# A minibinder against an HD domain-containing protein from Algoriphagus

The target, an HD domain-containing protein from an unclassified Algoriphagus, or possibly one domain of it: MKGYRTLRKLVLSELEENLPKSLTYHGIDHTLDVMQVCNQYIRREKISEKDRYLLRVGAIVHDMGFLKGPVNHEEVGAGMAESILQKLGVDQEDIDQIKGLVMATKIPQTPRNYLQRILCDADLDYLGREDYPEISEKLYAELKYMKVISNARQWKEVQIDFLKAHHYHTPFAKKNREPQKQIWLEKLLKS

The starting binder, 87 residues long: DAYRKIKEIVERLLPGFSPRRIEELARVFLKYSSSGYIHIVLSRVIRAYRETKDDKEAERILKNLPEELRPFLEKAIEELLRVLRKH

Predicted starting complex, target first:
């Protein structure tokens, strides 16, 4: 697909070099994690070459807006991605689908097609994984730095609220991630 | 639909509030849905107000806002408190 390698190098370089270090969760490692999970869906579900391109680009760019700040980062990121993709000569129809993928990750998630469901689940795959405690500690540090929360009690409340409100969208995640997510929620409720 | 999901969140925070007040609070959350950080702060304000029935925690939060969130959080918290005070 046109310009994929160029886009990947450009965006990942920008994220590594220019994201504030205080973004301990919304850093390049999160983008790399989401990209890897999307590749797992692609392999598992025999996704078409076109849809594979859309999903991979969506994953790479979905948090780009944090380069400009946390407010409206999905909308800002969608516009930044559009600008890059237009310069690479990508069809506007494909650009619009990539923008839709980025916008679908906005909380609360309301994906409207299957690719959007995949990206939404990839974005929050860690909620139903064994490494939830490690990744969630990065979010705790980020939220404390931003003065959004100030103590462990508030952090526990944030986790419980989010886990209760979250629902996976794909058959794979409902079967293979939801059970572990419920285990994490149960532990928080009993702690 | 995002509004419906936000109403459910607000209902969990404020069990027993009238449907009208839940809808007004949900509209504040939706209006200021530009960042997940904002929703977390609004939830903190609701929980503190429910506990104390005063504005002290909201005032503390306002004093300590990071500059990049301040314009949005100030407005959001002020609108939220207006709805909370209406009874």
């Amino acid at each position: 697909m046109k310009g994929y390698r160029t886009l990947r190098k450009l965006v990942l370089s920008e994220l590594e070099e220019n994201l504030p270090k205080s973004l301990t969760y919304h850093g390049i490692d999160h983008t790399l994690d989401v990209m890897q999970v999307c590749n797992q869906y692609i392999r598992r579900e025999k996704i078409s070459e076109k849809d594979r391109y859309l999903l991979r680009v969506g994953a790479i760019v979905h948090d780009m807006g944090f380069l400009k700040g946390p407010v409206n980062h999905e909308e800002v990121g969608a516009g930044m991605a559009e600008s890059i993709l237009q310069k690479l000569g990508v069809d506007q129809e494909d650009i619009d689908q990539i923008k839709g993928l980025v916008m679908a990750t906005k909380i609360p998630q309301t994906p409207r097609n299957y690719l959007q469901r995949i990206l939404c689940d990839a974005d929050l795959d860690y909620l139903g994984r064994e490494d939830y405690p490690e990744i969630s500690e990065k979010l705790y540090a980020e939220l404390k730095y931003m003065k959004v929360i100030s103590n462990a009690r508030q952090w526990k409340e944030v986790q419980i609220d989010f886990l209760k409100a979250h629902h996976y969208h794909t058959p794979f995640a409902k079967k293979n991630r939801e059970p572990q997510k419920q285990i994490w929620l149960e532990k928080l409720l009993k702690s | 639909d995002a509004y419906r999901k936000i109403k459910e969140i607000v209902e969990r925070l404020l069990p027993g509030f009238s449907p009208r007040r839940i809808e007004e609070l949900a509209r504040v959350f939706l209006k200021y849905s530009s960042s997940g950080y904002i929703h977390i702060v609004l939830s903190r304000v609701i929980r503190a107000y429910r506990e104390t029935k005063d504005d002290k925690e909201a005032e503390r939060i306002l004093k300590n806002l990071p500059e990049e969130l301040r314009p949005f959080l100030e407005k959001a918290i002020e609108e939220l408190l207006r709805v909370l005070r209406k009874h």

The site combines target loops around P70 and P108 with helices bearing nonpolar L139, L143 and M146 and acidic E157 and D161. The binder faces it with helices 1, 3 and 5 and neighboring loops. Nothing here is assayed; all structures and effects on binding are computed. Each round mutates the current lead, initially the starting binder, and only improvements are carried forward.

1. R12→N shortens a helix 1 arginine that grazes target K164 and A165. Predicted binding under this mutation is preserved. The asparagine retains only a light contact with K164, suggesting that the long, charged side chain contributes little.

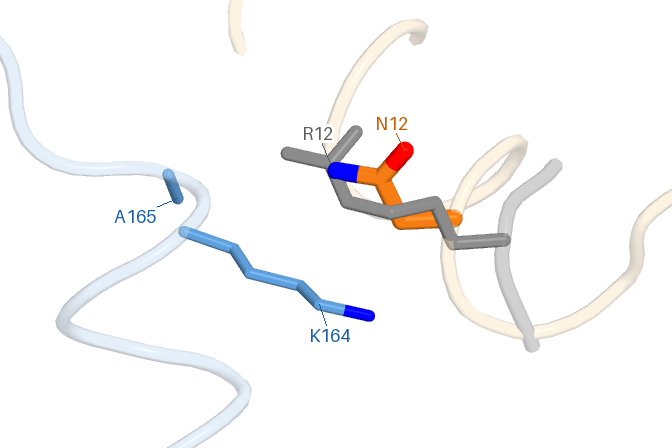
R12→N beside target K164 and A165, with the old side chain gray, the new one orange and target residues blue. Throughout, dashed lines are the polar contacts of just the one model drawn; the text follows the consensus of the predictions, so the two can differ.

2. D1→L, R47→Q and F72→V alter a terminal residue brushing target T110, a helix 3 arginine salt-bridged to target E157 and D161, and a helix 5 ring resting on target V71. The combination disfavors predicted binding. Binder L1 packs against T110 and V72 still meets V71, but Q47 hardly reaches the acids. Lost charge pairing is the likeliest cause, although no mutation is tested alone.

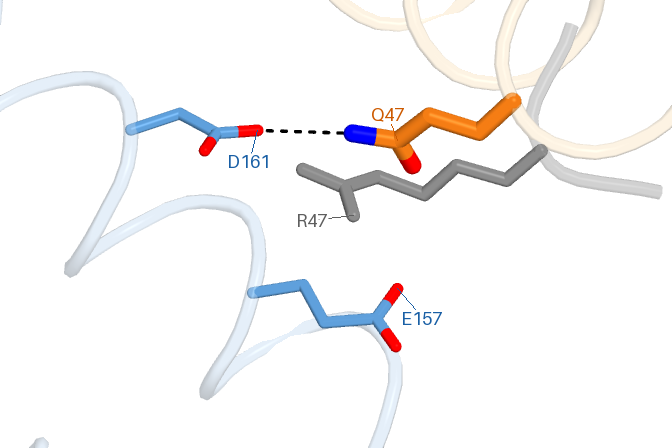
R47→Q beside target E157 and D161.

3. L13→P replaces a helix 1 leucine skimming target D161, V41→L enlarges a helix 3 contact with target V148, and R47→I replaces the salt-bridging arginine. Against the current lead, the variant is predicted to bind far more weakly. Binder L41 still meets V148, but P13 and I47 make no lasting contact, and R44 loses its packing against target V148 and I149. The missing salt bridges and proline's tendency to break helices may both contribute.

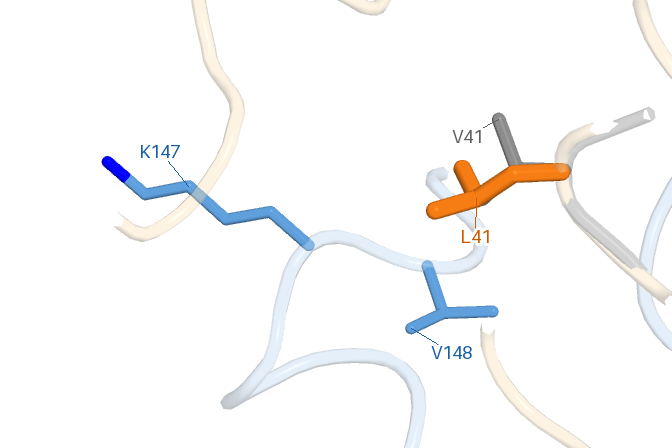
V41→L beside target K147 and V148.

4. H39→F replaces a helix 3 histidine that has no persistent target contact. Following this mutation, the binder is expected to bind about as strongly as before. The phenyl ring lies against target P108, but an added contact evidently need not bring an advantage.

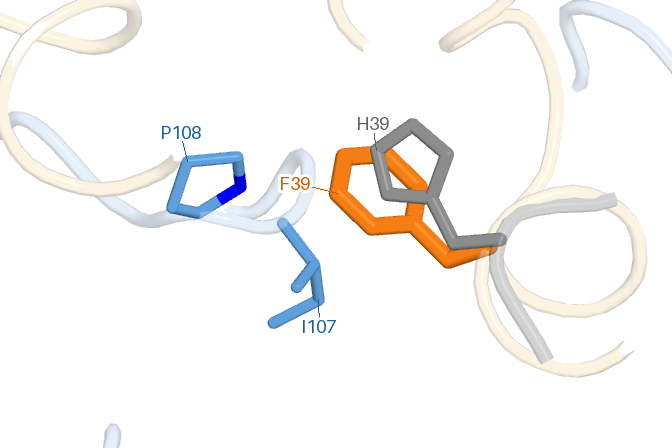
H39→F beside target I107 and P108.

5. I9→M, R47→D and F72→M change the binder's partners for target A165, the E157 and D161 pair, and V71, respectively. Modelled binding under these mutations is severely impaired. Neither methionine settles against the target, and binder D47 puts negative charge near E157. Attraction turned to repulsion probably compounds the loss of nonpolar packing.

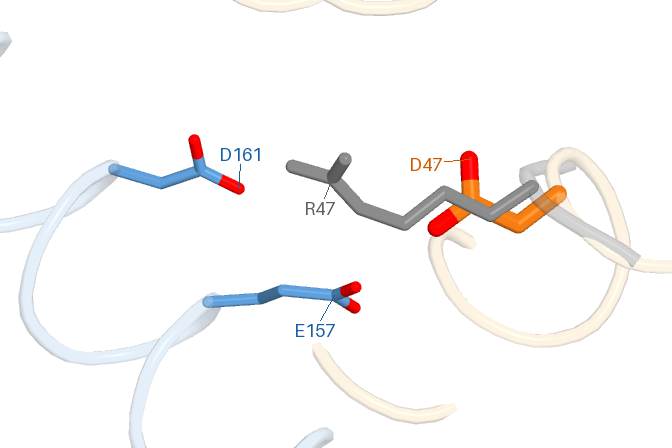
R47→D beside target E157 and D161.

6. S33→N and S35→G alter a binder loop, while P71→R alters helix 5. S33 has a backbone hydrogen bond to target K106, S35 grazes target P70 and V71, and P71 has no regular partner. Together the mutations favor predicted binding, and all three enter the current lead. N33 keeps the K106 bond and adds one to the backbone of target I107, G35 brushes target E74, and R71 remains unengaged. Binder S34, E68 and L69 gain packing against target N72, V71 and P70, respectively. Asparagine's longer reach and glycine's flexibility may seat the loop better, but the credit cannot be divided.

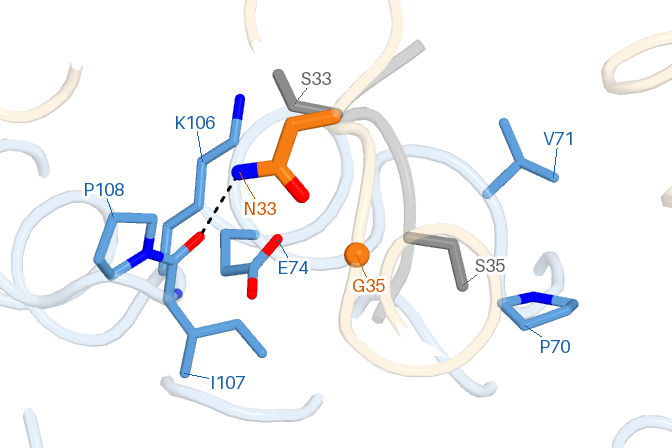
S33→N and S35→G among target P70, V71, E74, K106, I107 and P108.

7. G36→F puts an aromatic ring on helix 3 where glycine makes no sustained target contact. Compared with the current lead, the variant is predicted to bind tighter, and it takes over. F36 packs against target H26, I107 and L139 and forms a backbone hydrogen bond to target H73. Binder S34 gives up a hydrogen bond to target N72, and R44 its packing against target V148. Filling a largely nonpolar space plausibly outweighs these losses, and replacing glycine may also steady the helix.

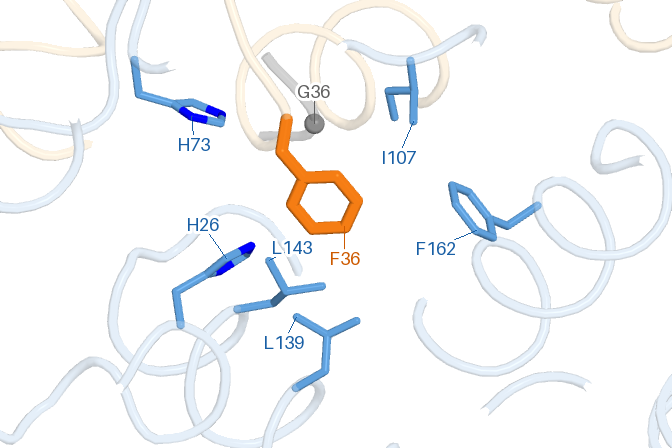
G36→F among target H26, H73, I107, L139, L143 and F162.

8. S43→T adds a methyl group to a helix 3 serine that does not reliably touch the target. Following the change, computed binding is about as strong as before. T43 rests against target D161, whose charged side chain probably offers little reward for nonpolar contact.

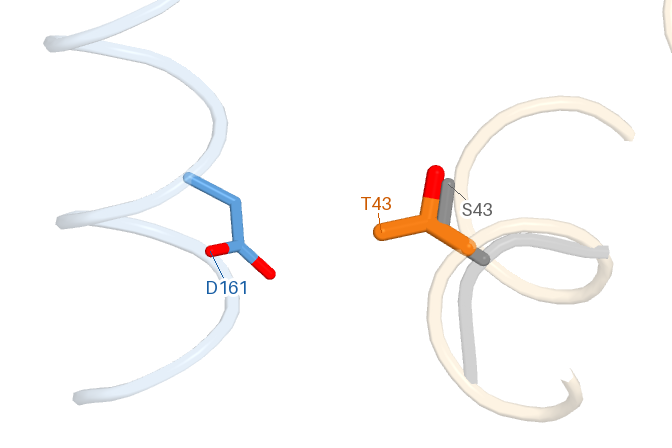
S43→T beside target D161.

9. L13→I, S34→G and F36→L change the leucine near target D161, the loop serine against target N72, and the ring among target H26, I107 and L139. Predicted binding under the set is preserved. I13 still skims D161, and G34 keeps the backbone bond to N72 without the packing. L36 contacts target I107, L139 and F162, leaving H26 and H73. An aliphatic side chain appears able to replace the ring, at least in this combination.

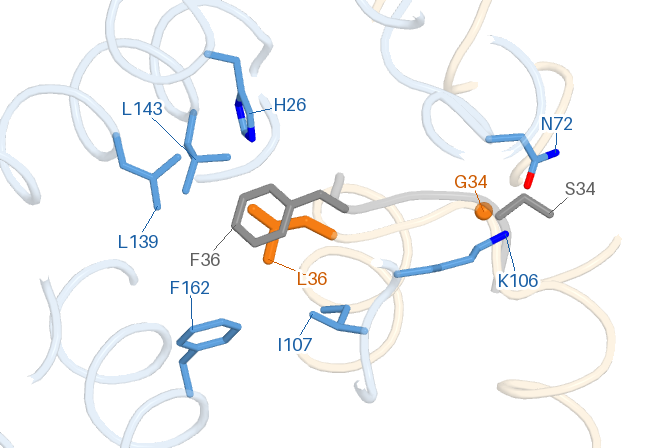
F36→L and S34→G among target H26, N72, K106, I107, L139, L143 and F162.

10. V41→I extends the helix 3 valine lying against target V148. The mutation has a neutral influence on modelled binding. Isoleucine meets the same partner and finds no other, so valine is probably large enough.

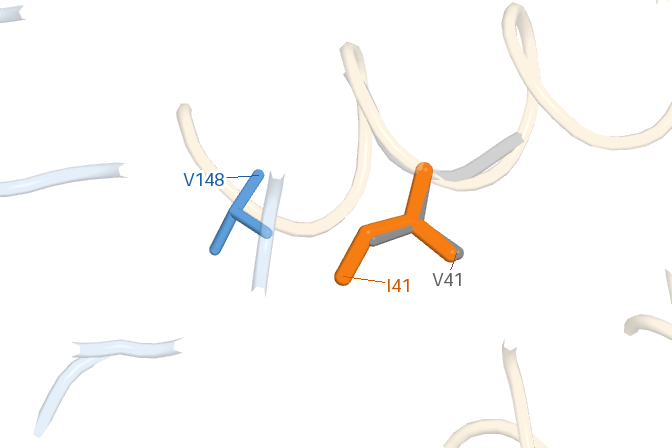
V41→I beside target V148.

11. A76→M enlarges a helix 5 alanine outside the interface. Relative to the current lead, the variant is expected to bind more weakly. M76 also stays clear of the target, yet contacts shift elsewhere: binder E68 leaves target V71, while F36 loses its bond to target H73 and gains packing against L143. These mixed changes give no clear explanation; the added bulk may disturb the binder's own helix packing.

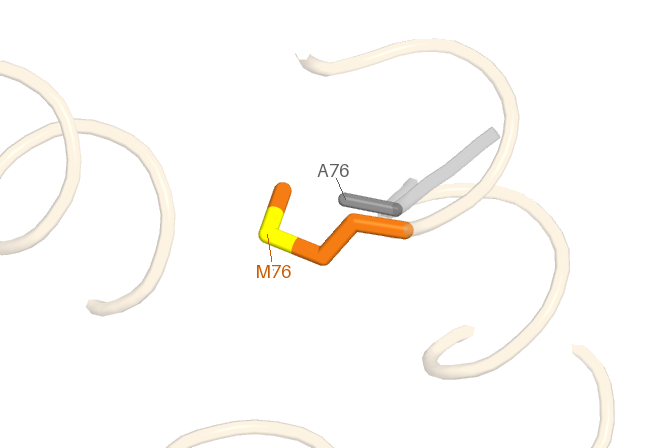
A76→M, with no target residue near enough to draw.

12. S34→G, V41→I and S43→T combine mutations at the serine against target N72, the valine against target V148 and the unengaged helix 3 serine. Following all three, predicted binding is about as strong as before. The N72 backbone bond and V148 contact persist, and T43 grazes target D161. Binder F36 exchanges target H26 and H73 for L143, suggesting some latitude in how the ring sits.

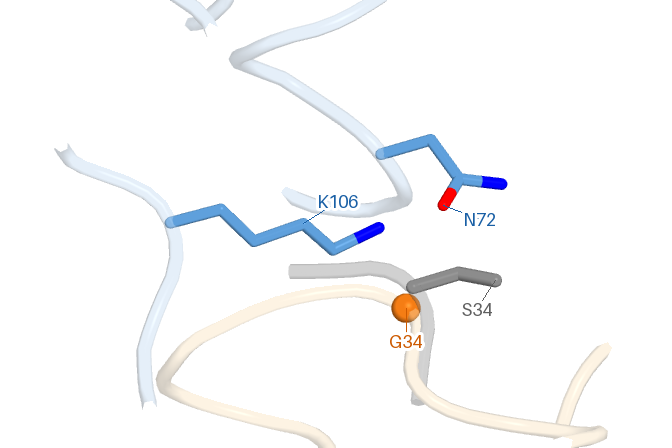
S34→G beside target N72 and K106.

13. D1→S removes the acidic side chain that brushes target T110. Computed binding under this mutation is essentially unchanged. Serine touches T110 just as lightly, consistent with a peripheral role for the terminus.

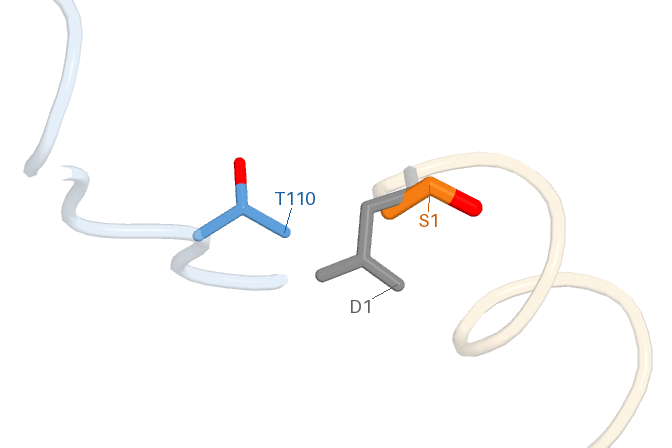
D1→S beside target T110.

14. I6→H exchanges a helix 1 isoleucine, packed against target P108, for a polar ring. This mutation disfavors predicted binding. Histidine still meets P108, but binder I9 loses target A165, and F36 loses target H26 and H73, although binder S34 and R44 regain earlier contacts. Histidine's shape and polarity may suit this spot poorly and shift helix 1.

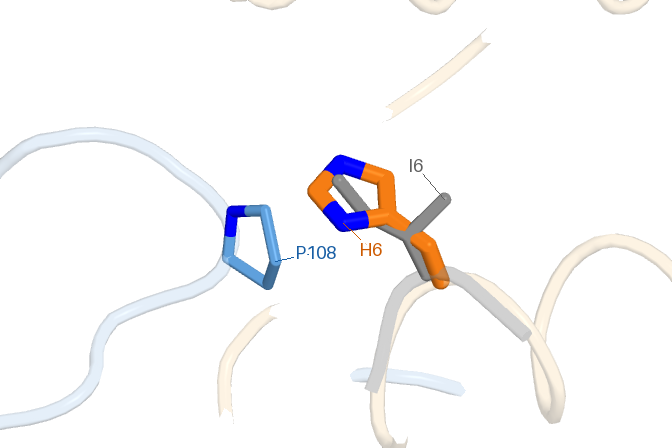
I6→H beside target P108.

15. E51→K reverses the charge of a helix 3 glutamate near the similarly charged target E157. The variant and the current lead are predicted to bind about equally. K51 forms a salt bridge with E157, but competition from water may leave this pairing little net value.

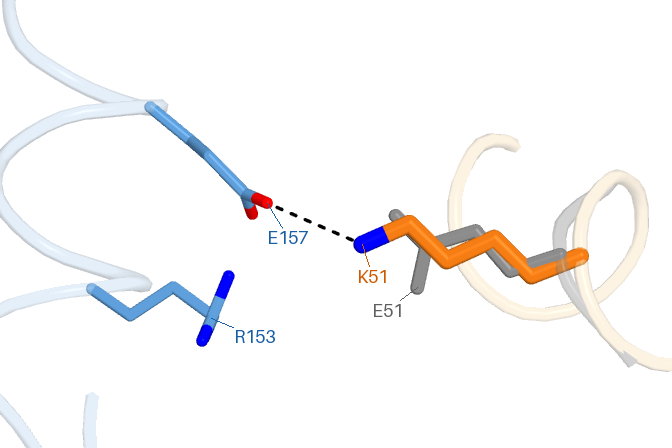
E51→K beside target R153 and E157.

16. R44→V shortens a helix 3 arginine that hydrogen-bonds to target Q154 and the V148 backbone and lies against I149 and Q154. Following the mutation, the binder is modelled to bind about as strongly as before. V44 only grazes target I149, Q154 and V158, and binder F36 and I40 lose target H73 and L143, respectively. New polar pairings may compensate: binder E51 with target R153, binder E57 with target Q154, and binder R60 with target S150.

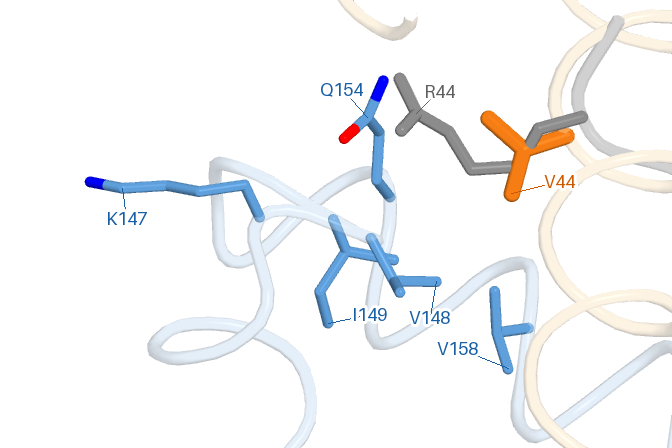
R44→V among target K147, V148, I149, Q154 and V158.

The best design comes from round 7 and carries S33→N, S35→G, G36→F and P71→R. It is predicted to bind better than the starting binder, through a confidently modelled interface.

Its sequence: DAYRKIKEIVERLLPGFSPRRIEELARVFLKYNSGFYIHIVLSRVIRAYRETKDDKEAERILKNLPEELRRFLEKAIEELLRVLRKH

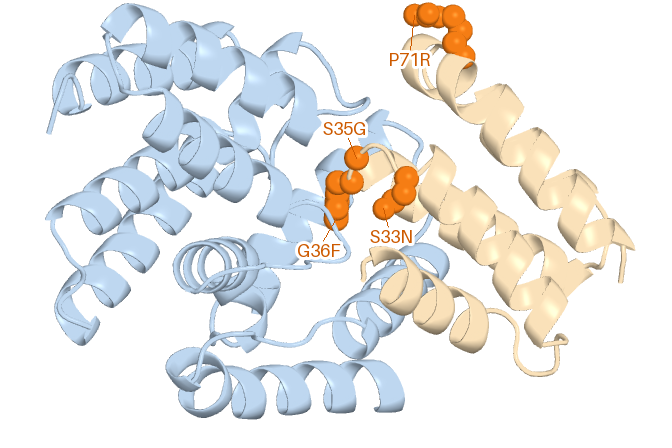
The final complex, with the target pale blue, the binder pale orange and side chains that differ from the start as orange spheres.

For this target, the predictions favor a bulky nonpolar residue at binder position 36, against target I107 and L139: phenylalanine helps alone, and leucine serves in combination. They favor N33 and G35 in the preceding loop, though these are tested only together with R71. They also favor arginine at 47, facing target E157 and D161, since every replacement fares worse, albeit always alongside other mutations. Nonpolar I6 suits target P108, and I9 probably suits target A165. Binder Y37 and I40 cover the patch around target L143 and V148, but their importance is untested.

Binder positions 1, 12, 39, 41, 43, 44 and 51 tolerate the single mutations tried, without predicted gain. The models argue against histidine at 6 and methionine at 76 and, less directly, against an acid at 47 or proline within helix 1.